The target was a PEP-CTERM sorting domain-containing protein from Aquabacterium sp., and the sequence used may represent just one of its domains. The site was a stretch of beta strands and neighbouring loops, where exposed hydrophobic side chains lay beside charged ones. The binder was an 83-residue helical miniprotein. All structures and outcomes here came from computational prediction, and none was measured in an assay.

Target sequence: MAGVIDNGNAVDTLFTSGTHIGVDVSFTSGAPVVLDFVLDADDIAAGVLTFDSIIREIAGGELSPLRLSLVGASFSLAGDATALDGSALSLGGAGNAWTLSPTSATNEAYVGDPFDGGGTDWRISTAGLAEGQGITLTVSQVPEPQSMALLLAGLGLSAAVRRARRS

Starting binder sequence: NSHIVSMMRMPSNKRDVTKLAVEVMKERNIRKKSTAKKFINELKEEAKDSPMIQKILDIALEKYYEYLEELAAAEGGEGGDDN

Folding the sequences together gives this model.
Amino acid sequence: MAGVIDNGNAVDTLFTSGTHIGVDVSFTSGAPVVLDFVLDADDIAAGVLTFDSIIREIAGGELSPLRLSLVGASFSLAGDATALDGSALSLGGAGNAWTLSPTSATNEAYVGDPFDGGGTDWRISTAGLAEGQGITLTVSQVPEPQSMALLLAGLGLSAAVRRARRS
Amino acid sequence: NSHIVSMMRMPSNKRDVTKLAVEVMKERNIRKKSTAKKFINELKEEAKDSPMIQKILDIALEKYYEYLEELAAAEGGEGGDDN
Repeated sequence: MAGVIDNGNAVDTLFTSGTHIGVDVSFTSGAPVVLDFVLDADDIAAGVLTFDSIIREIAGGELSPLRLSLVGASFSLAGDATALDGSALSLGGAGNAWTLSPTSATNEAYVGDPFDGGGTDWRISTAGLAEGQGITLTVSQVPEPQSMALLLAGLGLSAAVRRARRS
Repeated sequence: NSHIVSMMRMPSNKRDVTKLAVEVMKERNIRKKSTAKKFINELKEEAKDSPMIQKILDIALEKYYEYLEELAAAEGGEGGDDN
């Protein structure tokens, strides 16, 4: 782990070790979390990094859809993604950018197997990369188009509708 | 120590409880693996009735050993064999 930009969110990296990335995020704002890694010889020799995470919304709301974005690498396997109630998150995307959408109301999601309960961690390929090379993982909450429509409908006024039409 | 174990029984999952145990050792500025082991063994004795807390404390000790190795490396030790 070369660096963390938490943007006021709580970030814990205790479970990052070796070729495994274990990073837990508790969102207190809508700002993203940015994680920088520098690859070492073991990362290149392994050919793959594993990733798991506990992700929470703690500012009193439900989790919005999550976005996992990589710069400098791609996910070679989308692993498990589950909510607090055990329901699967809906996965969209491929490679270096994935959206994980709760299918029921939840404030907590588990990416991969953070509890070592027989689940499947996500994988990031280091194929074609070199020692000393950086990769960046961004973890964020993004509103779905339906959530934007509901927000504008909730405001219920011509001004809110005019903004949506100009967007 | 009984207060620490009581706090460990309150969290909702073992990963968060592991973080708590590691944070306690950092706050106590434990600098030696033997001191960390002794501390964890005292907590394990206090929590003899909980196999889950036993596993959590084992994981926390392993993570704390890694942290101590990182501290030793950051202090400029080549080879990392300073005891």

In the starting model, the binder presented its second helix and the loop before it to the target, with the fourth helix alongside. This design served as the first lead. Each candidate was made from the current lead and compared with it.

The first candidate changed threonine 18 to leucine in the binder's second helix, and the model predicted that the target would find it a far looser partner. Thr18 had rested against the target's Phe15, whereas the leucine variant could not be placed on the target with confidence. Leucine is ordinarily a good neighbour for an aromatic ring, but it is longer than threonine and lacks the hydroxyl. The position may have had room only for a compact side chain. Threonine was kept.

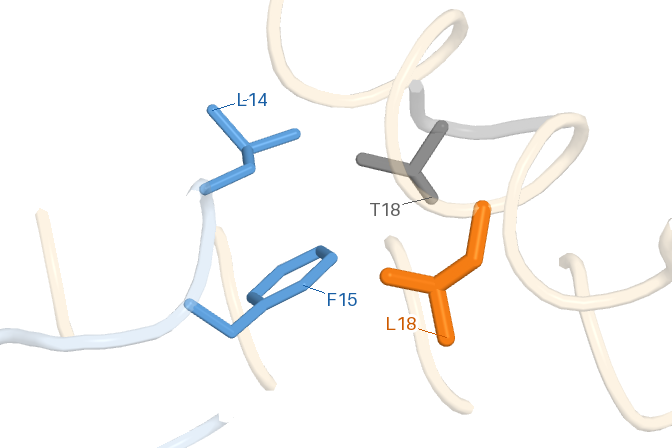
Threonine 18 to leucine beside the target's Leu14 and Phe15, with the old side chain in gray, the new one in orange and target residues in blue. Each close-up shows one of several predicted models, with close polar atoms joined by dashes; the description keeps to bonds found in a majority of the models.

With aspartate 58 changed to glutamate in the fourth helix, binding was expected to increase relative to the current lead. Neither side chain made lasting contact with the target, so the interface offered no explanation. Glutamate keeps the negative charge and generally suits a helix better than aspartate, which may have steadied the binder's own fold. This candidate became the current lead, and Glu58 was carried forward.

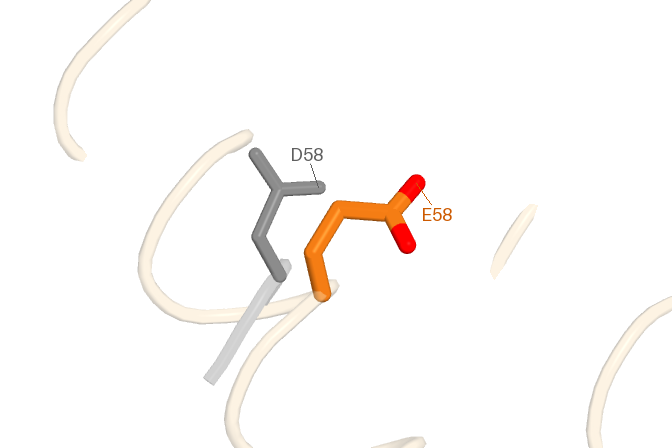
Aspartate 58 to glutamate, with no target residue near enough to be drawn.

Once asparagine 13 to tyrosine and glutamate 66 to asparagine were made together, the predicted interaction was undermined. Asn13, in the loop before the second helix, had lain against the target's Phe115, and Glu66, in the fourth helix, had grazed the target's Ser17. Neither replacement held a contact.

The surrounding contacts shifted too. The binder's Pro11 reached the target's Leu84, and its Ser12 met Phe115 and hydrogen bonded to the target's Arg56. However, the binder's Lys14 lost both its packing and its backbone hydrogen bond with Phe115, and its Arg15 lost a hydrogen bond to the backbone of the target's Pro114. The new contacts apparently did not make up for the loosened hold on that target loop. The effects of the two mutations could not be separated, and neither was kept.

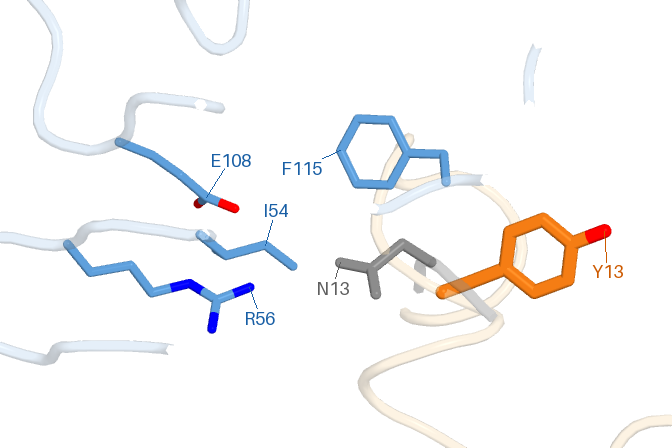
Asparagine 13 to tyrosine, shown with the target's Ile54, Arg56, Glu108 and Phe115.

Owing to lysine 19 to arginine, combined with glutamate 66 to arginine, the modelled complex weakened sharply. Lys19, on the second helix, had lain along the target's Asp12, Leu14 and Phe15 and formed a salt bridge with Asp24, close to the like charge of Arg56. Glu66 had only brushed Ser17. The variant had no reliable binding mode. Arginine preserved the charge at position 19 but brought a broader head group, while at position 66 it reversed the charge. Either could have been responsible, and both were discarded.

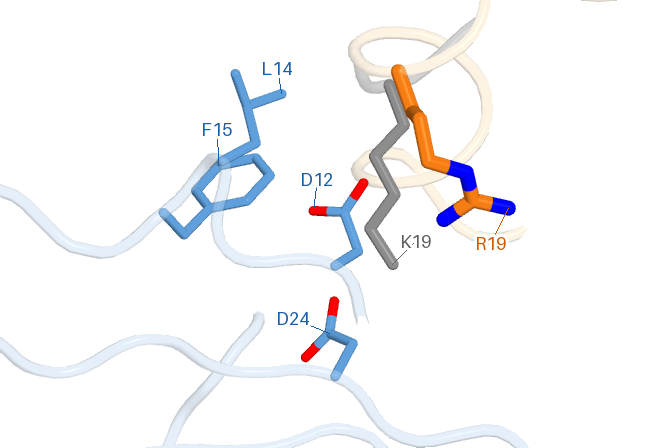
Lysine 19 to arginine, laid onto the earlier design's pose among the target's Asp12, Leu14, Phe15 and Asp24.

For serine 12 to arginine, in the loop before the second helix, predicted binding stayed about level with the current lead. Ser12 had no persistent contact with the target in the lead, and arginine found none either. A long, charged side chain could probably remain in solvent here at little cost or benefit. The mutation was not adopted.

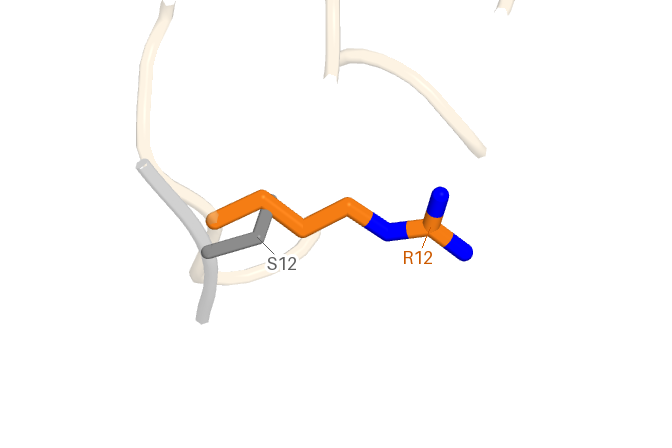
Serine 12 to arginine, with no target residue within drawing range.

Changing lysine 14 to histidine together with arginine 15 to leucine was predicted to be a severe setback. Both residues sat at the start of the second helix. Lys14 had packed against the target's Phe115 and hydrogen bonded to its backbone. Arg15 had nestled among the target's Phe15, Ile54, Pro114 and Phe115, forming salt bridges with Asp24 and Asp52 and a hydrogen bond to the Pro114 backbone.

With both replaced, the model no longer settled on a bound arrangement. Arginine suits such a mixed site because its hydrocarbon stem can lie against nonpolar groups while its charged tip engages carboxylates and backbone carbonyls. Leucine offers only the nonpolar part, and histidine is shorter than lysine and mostly neutral. Losing Arg15 was a plausible cause, though it was never changed alone. The lead stood.

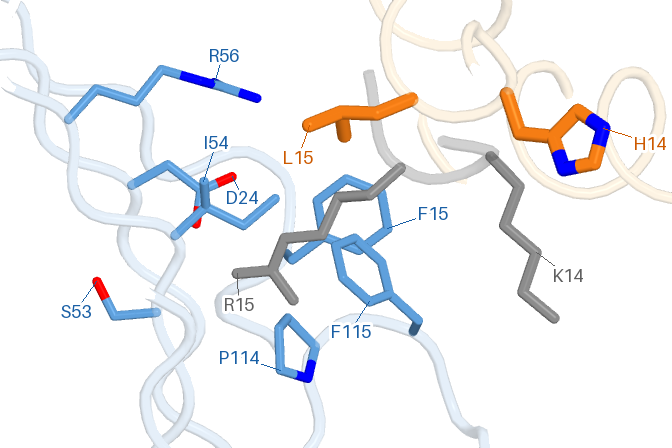
Arginine 15 to leucine and lysine 14 to histidine, laid onto the earlier design's pose near the target's Phe15, Asp24, Ile54, Pro114 and Phe115.

When aspartate 16 to serine was engineered into the second helix, the target was expected to find the binder a much looser partner. Asp16 had formed a salt bridge with the target's Arg56, and the serine variant gave no trustworthy placement. Serine is short and neutral, so it could not reproduce that pairing. Because this mutation was made alone, it suggested that the binder needed to answer the site's positive charge as well as its negative ones. Aspartate was retained.

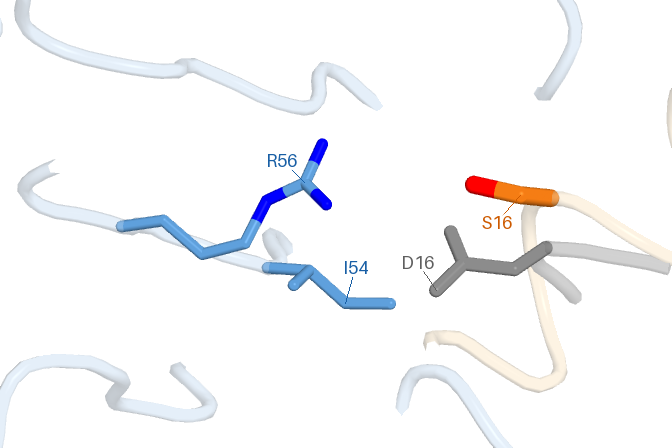
Aspartate 16 to serine, shown with the target's Ile54 and Arg56.

For the methionine 8 to leucine variant, in the first helix, binding was expected to rise above that of the current lead. Neither residue engaged the target consistently, so contacts did not account for the gain. Leucine is similarly hydrophobic but less flexible, and it may have firmed up the binder's internal packing. This became the current lead, carrying Leu8 and Glu58.

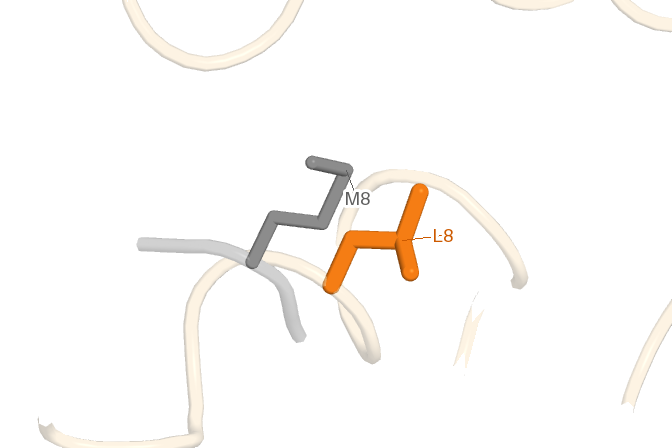
Methionine 8 to leucine, with no target residue close enough to appear.

Once glutamate 66 to histidine was made in the fourth helix, the modelled interaction was badly undermined. Glu66 had only skimmed the target's Ser17, yet the histidine variant could not be confidently positioned. So light a contact did not explain so large a loss. Asparagine, arginine and histidine had all removed this negative charge, each in a candidate that fared worse, so the charge may have supported the fold or the overall electrostatic fit. The result also cautioned against blaming position 19 for the earlier double arginine outcome. Glu66 stayed.

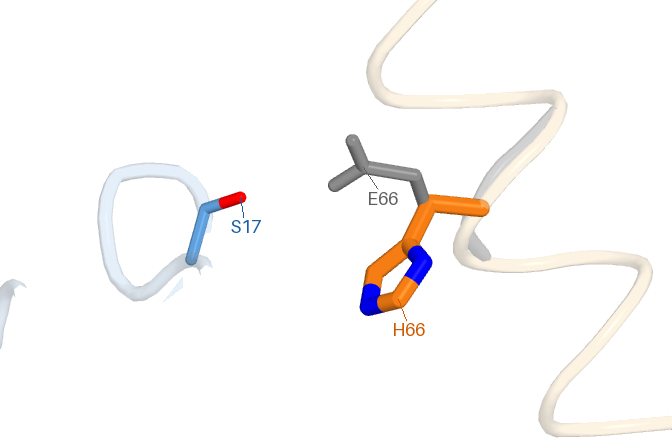
Glutamate 66 to histidine, laid onto the earlier design's pose beside the target's Ser17.

With lysine 19 changed to leucine and lysine 63 to histidine, the predicted complex weakened greatly. Lys19 had supplied its salt bridge to Asp24 and its packing along Asp12, Leu14 and Phe15, while Lys63 had reached from the fourth helix to lie across the target's Leu14 and Phe15. No dependable bound structure remained. Leucine could not pair with an aspartate, and histidine lacked the long, flexible chain that lets lysine drape over hydrophobic groups. Either loss might have mattered, and both lysines were kept.

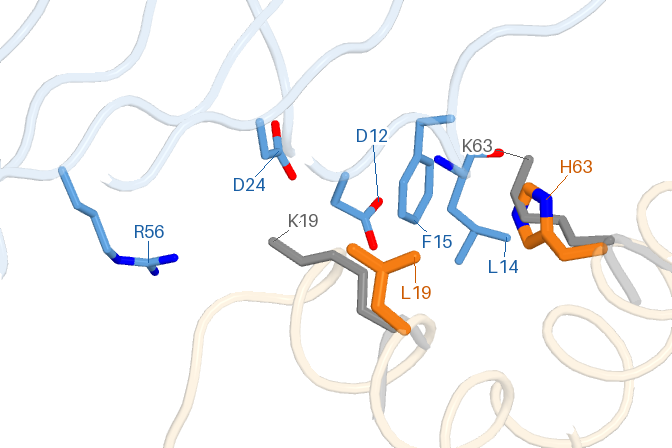
Lysine 19 to leucine and lysine 63 to histidine, laid onto the earlier design's pose with the target's Asp12, Leu14, Phe15, Asp24 and Arg56.

For isoleucine 56 to glycine paired with isoleucine 59 to threonine, both in the fourth helix, predicted binding improved greatly over the current lead. Neither isoleucine had been in steady contact with the target. Gly56 remained out of contact, but Thr59 now packed against the target's Phe15, while the binder's Lys19 gave up its contact with Leu14.

Trimming two bulky side chains may have let the fourth helix settle differently, bringing threonine up to the aromatic ring. The new contact did not prove that Thr59 deserved the credit, since neither mutation was tried alone. Both joined Leu8 and Glu58 in the new lead.

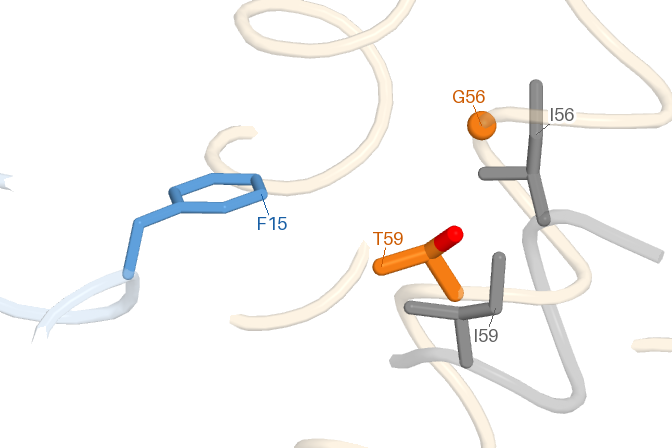
Isoleucine 59 to threonine and isoleucine 56 to glycine, shown with the target's Phe15.

Lysine 19 to glutamate, in the second helix, was predicted to be a major setback. In the current lead, Lys19 touched the target's Asp12 and paired with Asp24, though it also lay near Arg56. A negative charge might have suited that arginine, but it would have faced both aspartates, and the model found no convincing way to dock the variant. The acidic neighbours therefore seemed to govern this position. Lysine remained.

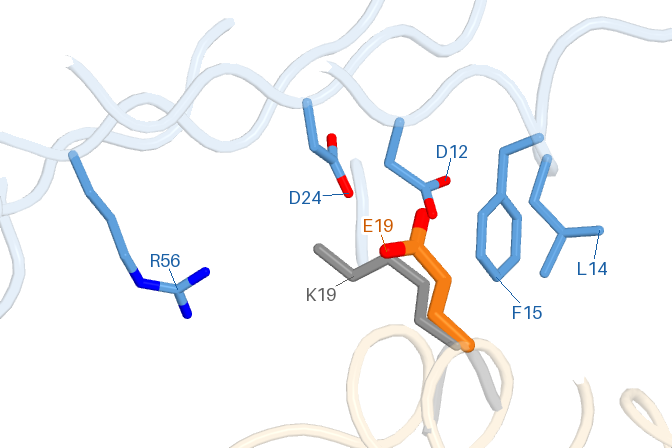
Lysine 19 to glutamate, laid onto the earlier design's pose among the target's Asp12, Leu14, Phe15, Asp24 and Arg56.

With threonine 18 to glutamate and lysine 19 to glutamine engineered into the second helix, the binder was predicted to be a far looser partner. Thr18 had packed against the target's Phe15 and Lys19 had paired with Asp24, but the variant's placement was uncertain. Glutamate put a longer, charged group beside an aromatic ring, and glutamine removed the charge needed for the salt bridge. The result agreed with earlier ones at both positions without showing which mattered more. Neither mutation was kept.

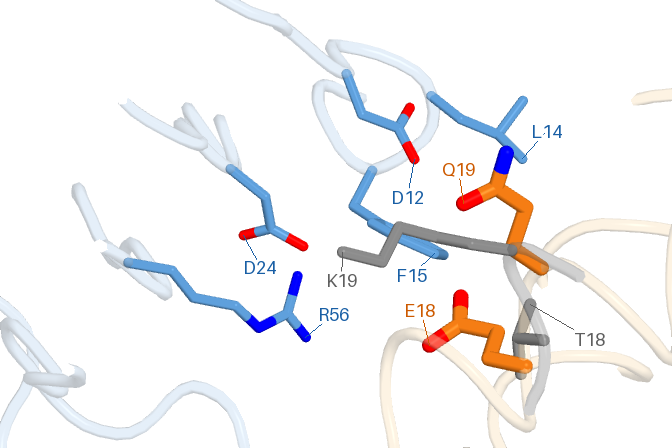
Lysine 19 to glutamine and threonine 18 to glutamate, shown with the target's Asp12, Leu14, Phe15, Asp24 and Arg56.

In the methionine 10 to glutamine variant, binding was expected to stay roughly level with the current lead. This first-helix position had no stable contact with the target before or after. Exchanging a nonpolar side chain for a polar one of similar length seemed to be tolerated, but it gained nothing clear, and methionine was left in place.

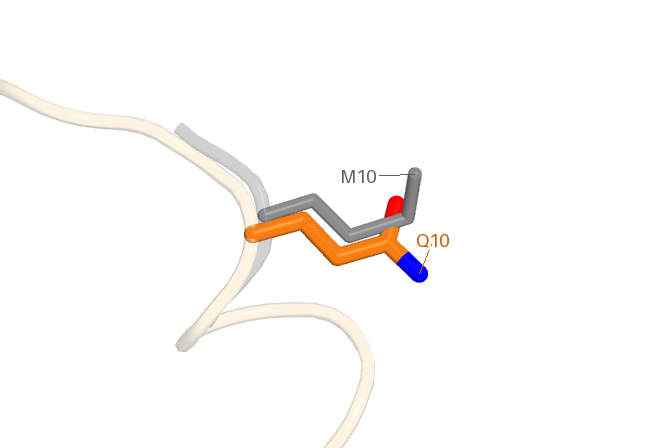
Methionine 10 to glutamine, with no target residue near enough to be shown.

Once valine 22 to leucine was made in the second helix, the predicted interaction was greatly weakened. Leucine still packed against the target's Leu14, as valine had, and the binder's Lys19 gained packing against Asp24. However, the binder's Thr59 and Lys63 both lost touch with the target's Phe15. The longer side chain may have acted as a wedge, keeping its own contact while holding the fourth helix off that ring. Valine was retained.

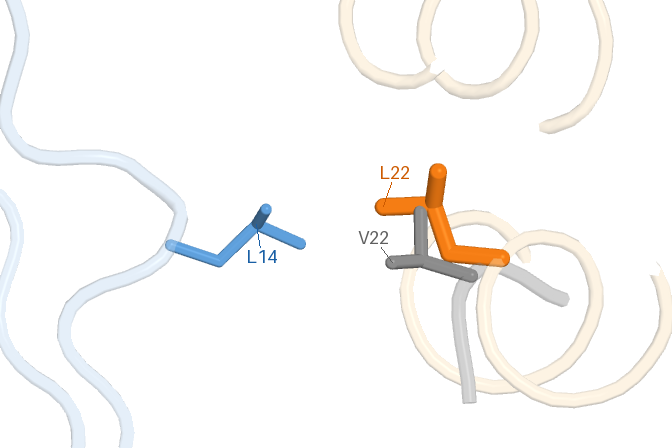
Valine 22 to leucine, shown with the target's Leu14.

The best design overall combined methionine 8 to leucine, isoleucine 56 to glycine, aspartate 58 to glutamate and isoleucine 59 to threonine. It was predicted to bind far better than the starting design, with a confidently modelled interface. In that model the binder's Lys63 also hydrogen bonded to the backbone of the target's Leu14, and its Asp16 kept the salt bridge to Arg56 despite lying near the like charge of Asp24.

Final binder sequence: NSHIVSMLRMPSNKRDVTKLAVEVMKERNIRKKSTAKKFINELKEEAKDSPMIQKGLETALEKYYEYLEELAAAEGGEGGDDN

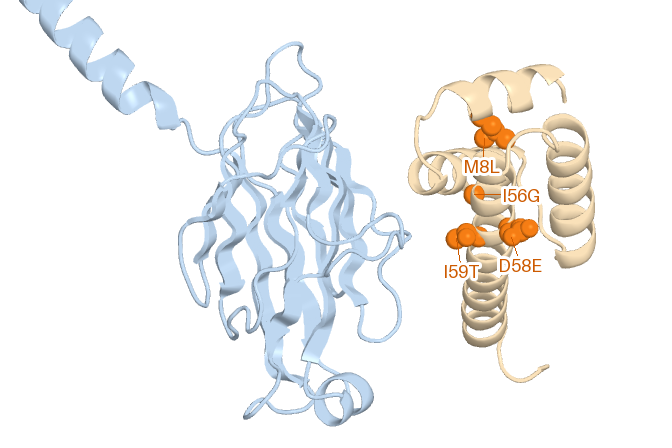
The whole final complex, with the target in pale blue, the binder in pale orange and the side chains that differ from the start as orange spheres.

For this target, the predictions favored a charge pattern on the binder's second helix that complemented the site: Arg15 facing the target's Asp24 and Asp52, Asp16 facing Arg56, and Lys19 facing Asp24 beside Asp12. They also favored the binder's Asn13, Lys14 and Arg15 holding the target's Pro114 and Phe115 loop through packing and backbone hydrogen bonds. Around the target's Leu14 and Phe15, the preferred binder side chains were the compact Thr18, Val22 and Thr59, the last accompanied by Gly56, together with the long chain of Lys63. The evidence was most direct at positions 16, 18, 19 and 22, each of which was changed alone.

The predictions argued against enlarging binder positions 18 or 22, removing or reversing the paired charges, and replacing Glu66, however peripheral it looked. Away from the interface, they favored the conservative Leu8 and Glu58 and were largely indifferent to the changes tried at positions 10 and 12.